# Reshaping a minibinder against leucyl/phenylalanyl-tRNA–protein transferase

On the surface of bacterial leucyl/phenylalanyl-tRNA–protein transferase, a strand rich in aromatic residues lies near a helix, with charged side chains around the rim. A 63-residue minibinder covers this patch. All effects on binding described here come from predicted structures, and neither structures nor outcomes are measured at the bench.

Target sequence: MGRLPPSLLLDAYSQGLFPMADEESSEIYWFSPDPRAIIPLDGLKISRSLRAVLSGNKFETTFDRAFEAVIEACSDRTSTWISDEISAAYIKLHKLGYAHSVECWHDGNLAGGLYGVSIGGAFFGESMFHRVSNASKVALVALVEYLNDHDFQMLDIQFLTPHLETLGAIEIPRPRYLKMLKSAVYNESKW

Starting binder: RDLLERGGPIRHDDLEEFRERHGDDVEAVAAALRAEARRRFGPAAETPTADEPMRTMVRVFLR

Structure prediction before any mutation:
């Protein structure tokens, strides 16, 4: 049994905590940021160029088709917080129905994707990657559409980045985040 | 580092060590975590932003 059993992870997420691996030591650390970053489910910003890509037929999106390939692709960067131990823990969560992936395909090849954790009406977006321009953004649009269609209450992204800010991500105070989280996780699974 | 100032980090192996040392005593484990964070990161680890997650994580871990 590893250091990150499913029960620990799910309890921690439900309380606003998440793990990251230190790049140099592979030590596992727990975080609950203040402020915390989210993407408002009604606030995703789609540029004209992204809208044009979505209107075409270049990409196909799927869910839970290739979870291991997605998390492996996310972990292939040299400056990543995703260790082998973390990957194994999330693959276990996926097999239990708590971790999910969105795949973006181009000509039958995995062009991009994202993965995260779902508890009740909360989705915690963990990481994304792309191999083809716009593929991770297409996956994110598909995710937000899915979350809205299934009456999810929140999409967590932990930390704000400039890239995600251009897509509508915002920071909120941790007390407000935790109040939203309590409401969201007190629901039956929406996935 | 930026992460330290914004509400982290709580080292997982410290949780294991202090549970072994203090048992399921939430307050004793949390106090040990605070002392270790202060030793490792200095006064920045003593902000209210840093302390609240430590107590919460101890309760989650000892559950």
């Amino acid at each position: 049994m590893g250091r990150l059993p499913p029960s620990l992870l799910l309890d921690a997420y439900s309380q606003g905590l998440f793990p990251m691996a230190d790049e140099e030591s592979s030590e596992i650390y727990w975080f609950s940021p203040d402020p915390r970053a989210i993407i408002p489910l009604d606030g995703l910003k789609i540029s004209r160029s992204l809208r044009a890509v979505l209107s075409g037929n270049k990409f196909e999106t799927t869910f839970d088709r290739a979870f291991e390939a997605v998390i492996e692709a996310c972990s292939d960067r040299t400056s990543t917080w995703i260790s082998d131990e973390i990957s194994a823990a999330y693959i276990k969560l996926h097999k239990l129905g708590y971790a999910h992936s969105v795949e973006c395909w181009h000509d039958g090849n995995l062009a991009g994707g994202l993965y995260g954790v779902s508890i009740g009406g909360a989705f915690f977006g963990e990481s994304m990657f792309h191999r083809v321009s716009n593929a991770s953004k297409v996956a994110l649009v598909a995710l937000v559409e899915y979350l809205n269609d299934h009456d999810f209450q929140m999409l967590d992204i932990q930390f704000l980045t400039p890239h995600l800010e251009t897509l509508g991500a915002i920071e909120i105070p941790r007390p407000r985040y935790l109040k939203m989280l309590k409401s969201a996780v007190y629901n039956e699974s929406k996935w | 580092r930026d992460l330290l100032e914004r509400g982290g980090p709580i080292r997982h192996d410290d949780l294991e060590e202090f549970r072994e040392r203090h048992g399921d005593d939430v307050e004793a484990v949390a106090a040990a975590l605070r002392a270790e964070a202060r030793r490792r990161f200095g006064p920045a680890a003593e902000t209210p932003t840093a302390d609240e997650p430590m107590r919460t994580m101890v309760r989650v871990f000892l559950r």

The binder's opening loop and the start of its first helix follow the target strand around Trp30, while its third helix rests on target Gln15 and Leu17. Each step makes substitutions in the current lead, the best design so far.

## Step 1: L3S, G7Q and P9F

In the binder's loop, Leu3 touches target Phe31 and Phe159, Gly7 makes a backbone hydrogen bond with target Ser32, and Pro9 lies against target Tyr29 and Phe31. What happens when all three change?

Prediction: Affinity is expected to stay about level, and the starting design remains the lead. Ser3 keeps target Phe159, Gln7 meets target Pro33 and Phe159, and Phe9 touches target Phe31 and Ser32. New packing may offset the loss of backbone bonds and salt bridges.

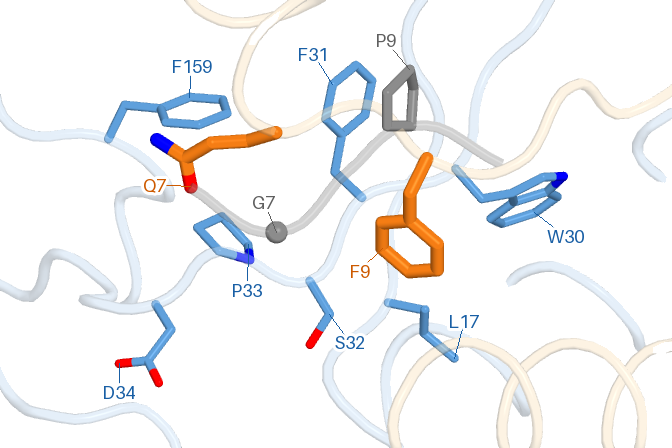
P9F and G7Q near target Phe31, Ser32, Pro33 and Phe159, with old side chains gray, new ones orange and target residues blue. Each close-up shows one of several predicted models, with close polar atoms joined by dashes; the description keeps to bonds found in a majority of the models.

## Step 2: I10G, E52Q and T56I

Binder Ile10 pairs its backbone with target Trp30. In the third helix, Glu52 forms a salt bridge with target Arg174, and Thr56 touches target Gln15 and Leu17. How does replacing them play out?

Prediction: The trio is expected to reduce affinity sharply and is dropped. No reliable bound arrangement emerges. Glycine may loosen the loop and glutamine gives up a charge, but their effects cannot be separated.

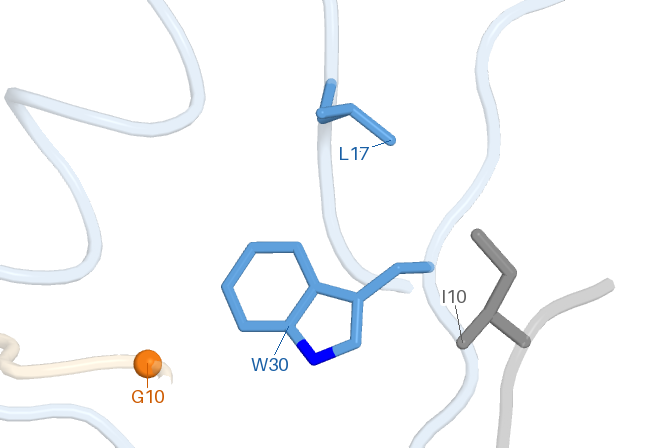
I10G near target Leu17 and Trp30, with the variant overlaid on the earlier pose.

## Step 3: R1M, G8F and V60I

Binder Arg1 has no lasting target contact, Gly8 grazes target Trp30 and Phe31, and Val60 sits against Asp11, Ala12 and Gln15 of the target helix. What do more hydrophobic side chains do here?

Prediction: This set is expected to enhance affinity and becomes the current lead. Met1 stays free, Phe8 only brushes target Trp30, and Ile60 keeps valine's partners. Some contacts elsewhere disappear, so the interface offers no clear explanation.

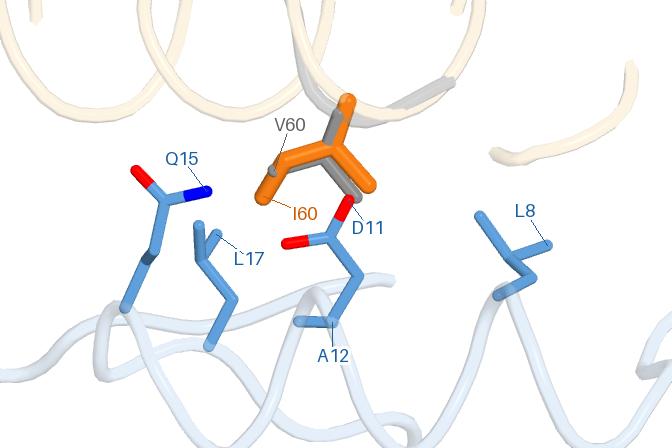
V60I beside target Asp11, Ala12 and Gln15.

## Step 4: G7F, P9K and T56I

Binder Gly7 now lacks a stable partner, Pro9 lies on target Tyr29 and Phe31, and Thr56 meets target Gln15 and Leu17. Do larger residues matter?

Prediction: Little change in affinity is expected, so the lead stands. Phe7 reaches target Phe31, Pro33 and Phe159, while Lys9 and Ile56 inherit the old contacts. Binder Arg6 leaves target Phe159, suggesting that one contact is traded for another.

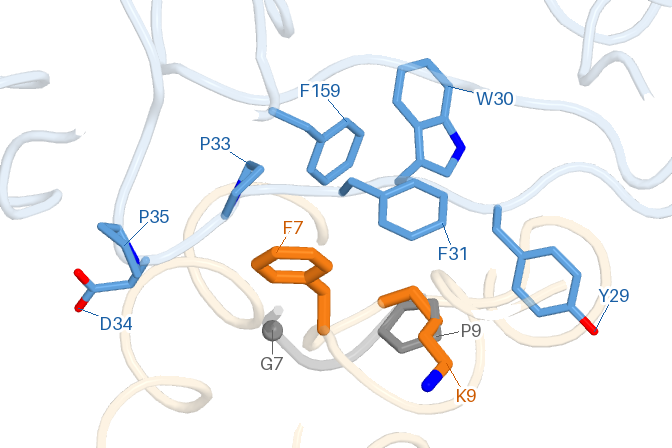
P9K and G7F near target Tyr29, Phe31, Pro33 and Phe159.

## Step 5: T56I

Binder Thr56 rests against target Gln15 and Leu17. What does isoleucine do on its own?

Prediction: Expected affinity hardly moves, and threonine stays. Ile56 touches the same residues, so the hydroxyl seems dispensable. This also points toward I10G or E52Q as the trouble in step 2.

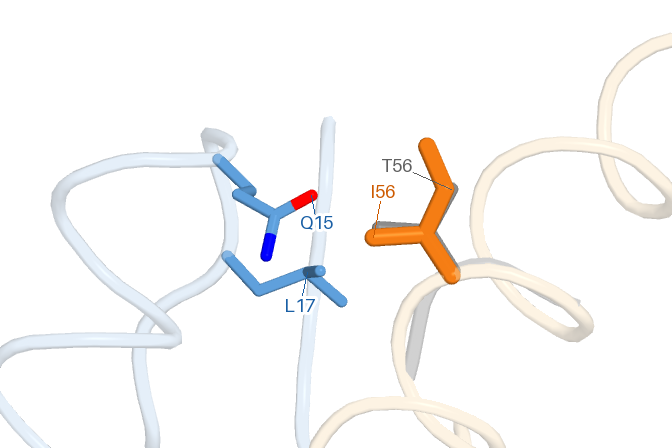
T56I beside target Gln15 and Leu17.

## Step 6: M57I

Next along the binder's helix, Met57 nestles against target Leu17 and Trp30. How does a branched side chain compare?

Prediction: M57I is expected to reduce affinity and is set aside. Ile57 has the same neighbors, so contacts alone do not explain the loss. Flexible methionine may fit this hydrophobic surface more closely.

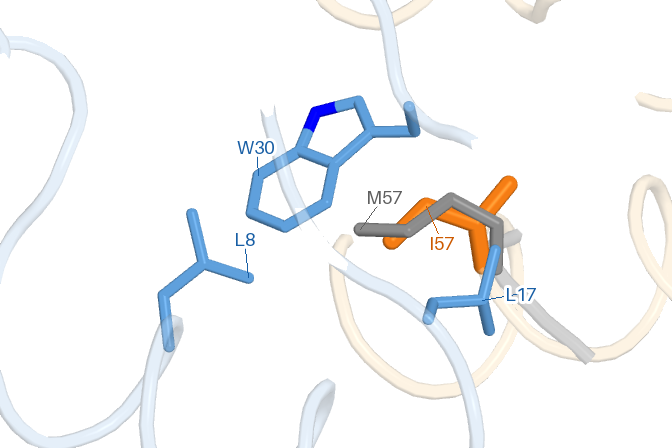
M57I near target Leu8, Leu17 and Trp30.

## Step 7: I10V, D13E and I60V

Binder Ile10 bonds to the backbone of target Trp30, Asp13 pairs with target Arg3, and Ile60 lies on the target helix. What follows from three conservative substitutions?

Prediction: The lead is retained, with no real shift in affinity expected. Val10 preserves the backbone bond and Val60 the helix contacts. Glu13 loses the salt bridge and approaches the like-charged target Glu27, apparently at little net cost.

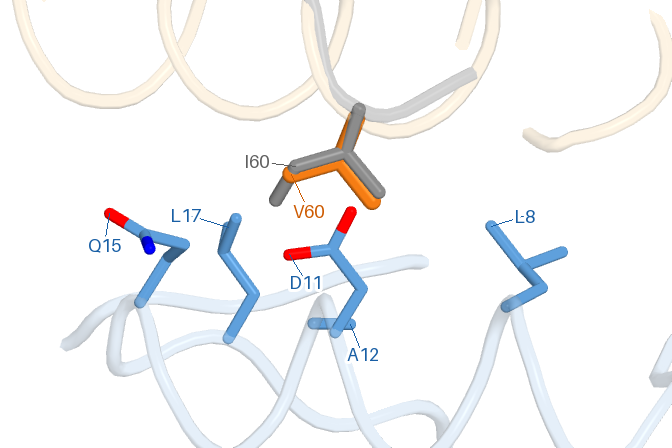
I60V beside target Asp11, Ala12 and Gln15.

## Step 8: R6V, I10W and R63Y

Binder Arg6 touches target Phe159, Ile10 pairs with target Trp30, and the terminal Arg63 forms a salt bridge with target Asp11. What if both arginines go and position 10 grows?

Prediction: These substitutions are expected to reduce affinity greatly and are discarded. The binder cannot be placed with confidence. Tryptophan might crowd the strand pairing, though losing either arginine could also contribute.

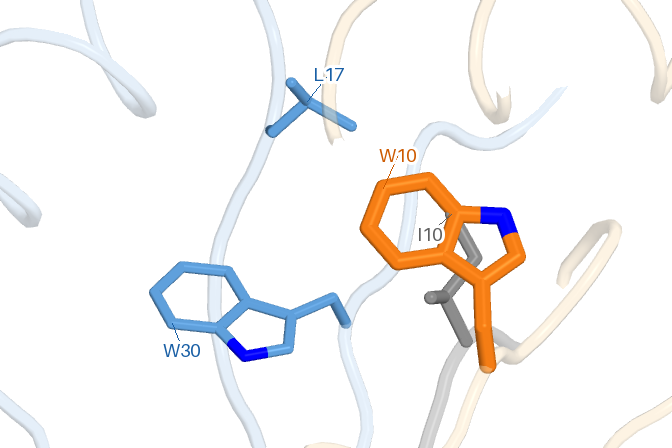
I10W near target Leu17 and Trp30.

## Step 9: L15P

Leu15, in the binder's first helix, only skims target Trp30. Does proline make a difference?

Prediction: L15P alone is expected to reduce affinity severely, so leucine stays. No convincing complex forms. Proline lacks a backbone hydrogen-bond donor and probably disrupts the helix carrying binder His12 and Asp13.

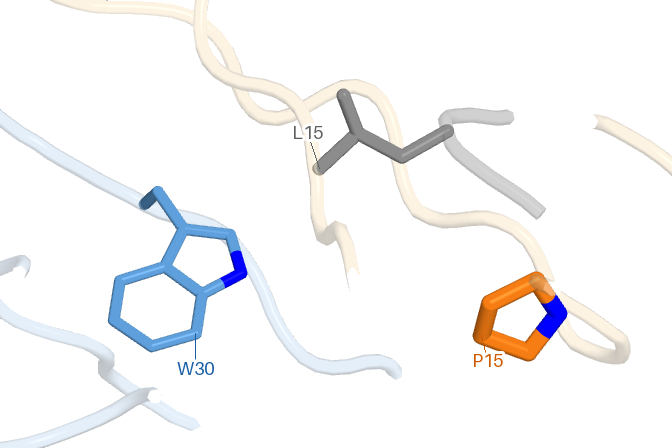
L15P near target Trp30, with the variant superimposed on the earlier pose.

## Step 10: P53F

Pro53, in the binder's third helix, contacts target Ser32 and Arg174. How does an aromatic ring fare there?

Prediction: Phenylalanine is expected to enhance affinity and joins the current lead. It lies against target Leu17, Trp30, Phe31 and Ser32. Covering this largely hydrophobic patch likely outweighs a lost hydrogen bond between binder Thr49 and target Arg174.

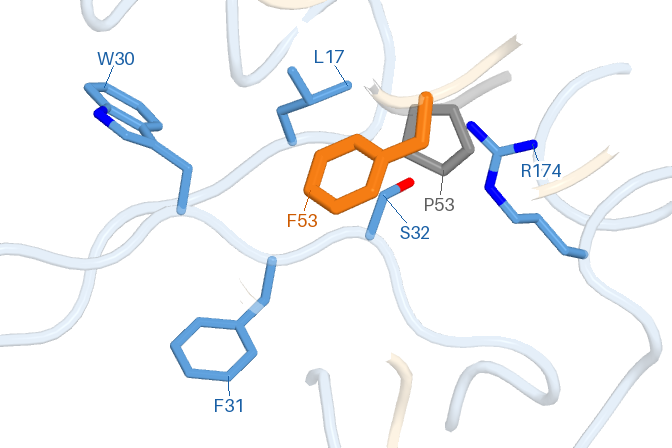
P53F among target Leu17, Trp30, Phe31, Ser32 and Arg174.

## Step 11: L3I, R11Q and H12E

Binder Leu3 now touches target Phe31 and Trp81, while Arg11 pairs with target Glu27 and leans on target Tyr29. Binder His12 sits against target Arg3 and hydrogen-bonds to target Ile28 and Trp30. What comes of exchanging them?

Prediction: The combination is expected to reduce affinity steeply and is not kept. Its binding position is uncertain. Losing the histidine ring and making the binder more negative near target Glu27 are plausible causes, neither tested alone.

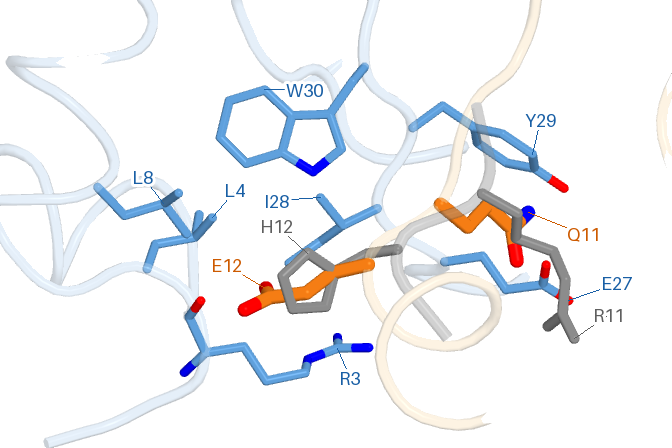
H12E and R11Q near target Arg3, Glu27, Ile28 and Trp30, with the variant overlaid on the earlier pose.

## Step 12: L4P

Leu4, in the binder's loop, has no consistent target partner. What does proline do in this setting?

Prediction: Affinity is expected to hold steady, leaving the lead as it is. Pro4 picks up target Phe159 without evident benefit. A loop probably accommodates proline more easily than the helix in step 9.

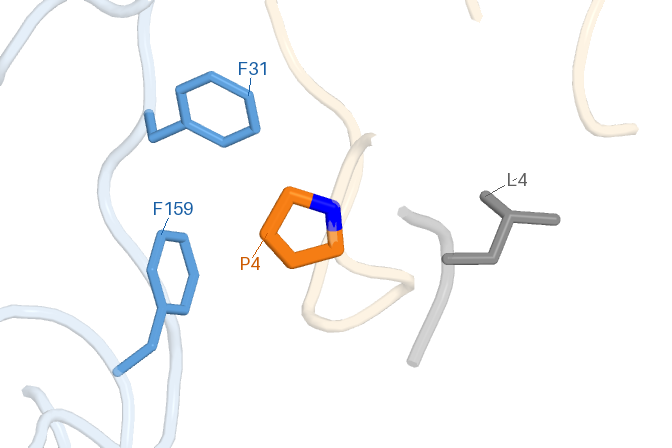
L4P near target Phe31 and Phe159, with the old binder overlaid on the new pose.

## Step 13: M1I, D13Q and T56S

Binder Met1 now touches target Phe159, Asp13 pairs with target Arg3, and Thr56 meets target Gln15 and Leu17. How much rides on these side chains?

Prediction: Computed affinity is much the same, and the lead carries on. Ile1 meets target Thr161, while Gln13 and Ser56 merely graze the target. Salt bridges to target Arg3 and Glu27 both vanish, suggesting that neither is essential, although binder Thr49 gains contact with target Arg174.

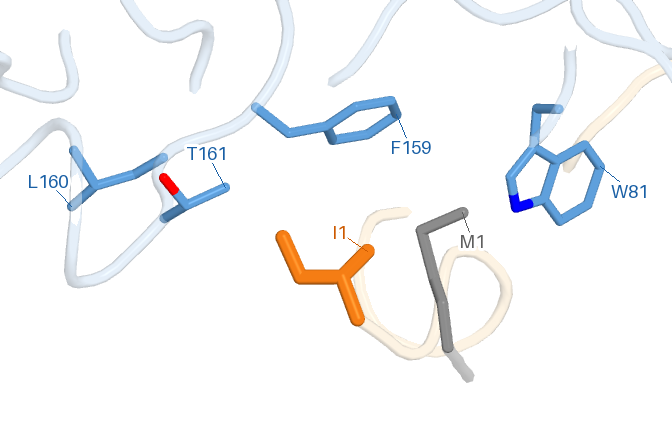
M1I near target Phe159 and Thr161.

## Step 14: P9K and A30L

Binder Pro9 rests on target Tyr29 and Phe31, while Ala30, in the binder's second helix, makes no regular target contact. What do lysine and leucine bring?

Prediction: Together they are expected to enhance affinity, and both enter the current lead. Lys9 keeps proline's partners and Leu30 gains none, so contacts leave the result unexplained. Leu30 might stabilize the binder's fold, but neither substitution is isolated.

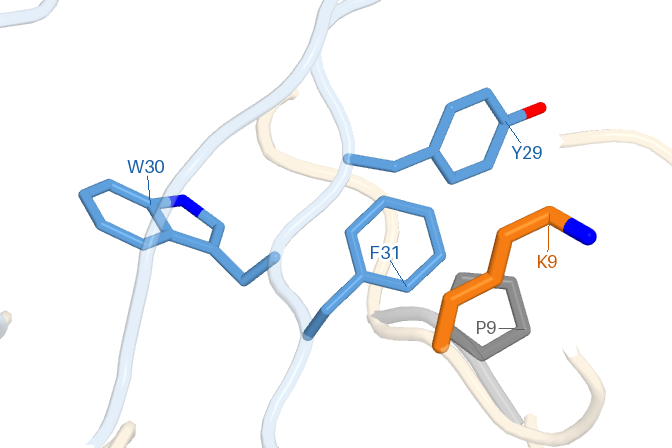
P9K beside target Tyr29, Trp30 and Phe31.

## Step 15: R6I and I10F

Binder Arg6 lies against target Phe159, and Ile10 holds its backbone bond to target Trp30. Where do isoleucine and phenylalanine take the design?

Prediction: The pair is expected to reduce affinity substantially and is left out. Ile6 loses touch with the target. Phe10 keeps the backbone bond, but binder Phe53 parts from target Trp30 and binder Thr56 from target Leu17. The added ring may push the third helix away.

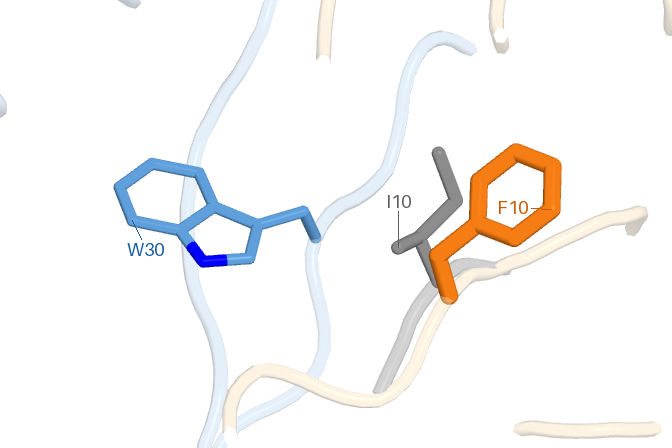
I10F beside target Trp30.

## What this target wants from a binder

The best design is the lead from step 14, carrying R1M, G8F, P9K, A30L, P53F and V60I. Its interface is confidently modelled, and its predicted affinity is far above that of the start.

Final binder: MDLLERGFKIRHDDLEEFRERHGDDVEAVLAALRAEARRRFGPAAETPTADEFMRTMVRIFLR

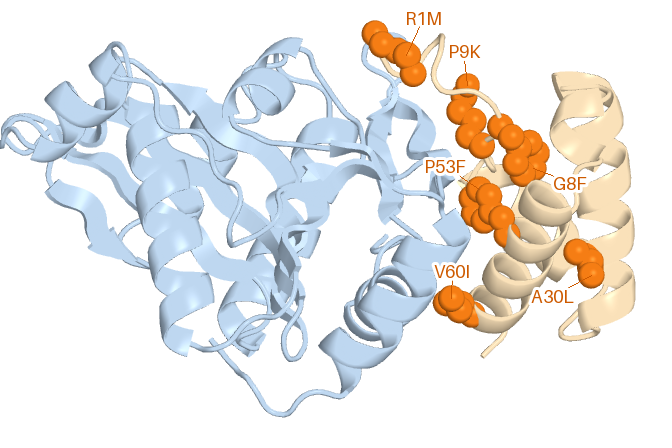
The final complex, with the target pale blue, the binder pale orange and side chains that differ from the start as orange spheres.

The predictions favor a binder that pairs its backbone with target Trp30 and Ile28 through positions 10 and 12. Position 10 appears to suit a medium, branched side chain such as isoleucine or valine. His12 and Arg11 are worth keeping, although they are only ever changed together.

On the binder's third helix, the clearest preferences are aromatic Phe53 and flexible Met57, both covering target Leu17 and Trp30. Binder position 56 accepts threonine, isoleucine or serine, and position 60 suits isoleucine or valine. The early loop and the salt bridge from binder Asp13 look more forgiving.

The predictions argue against proline at binder position 15 and isoleucine at 57. With less certainty, because other substitutions accompany them, they also disfavor glycine or large aromatics at 10 and glutamate at 12.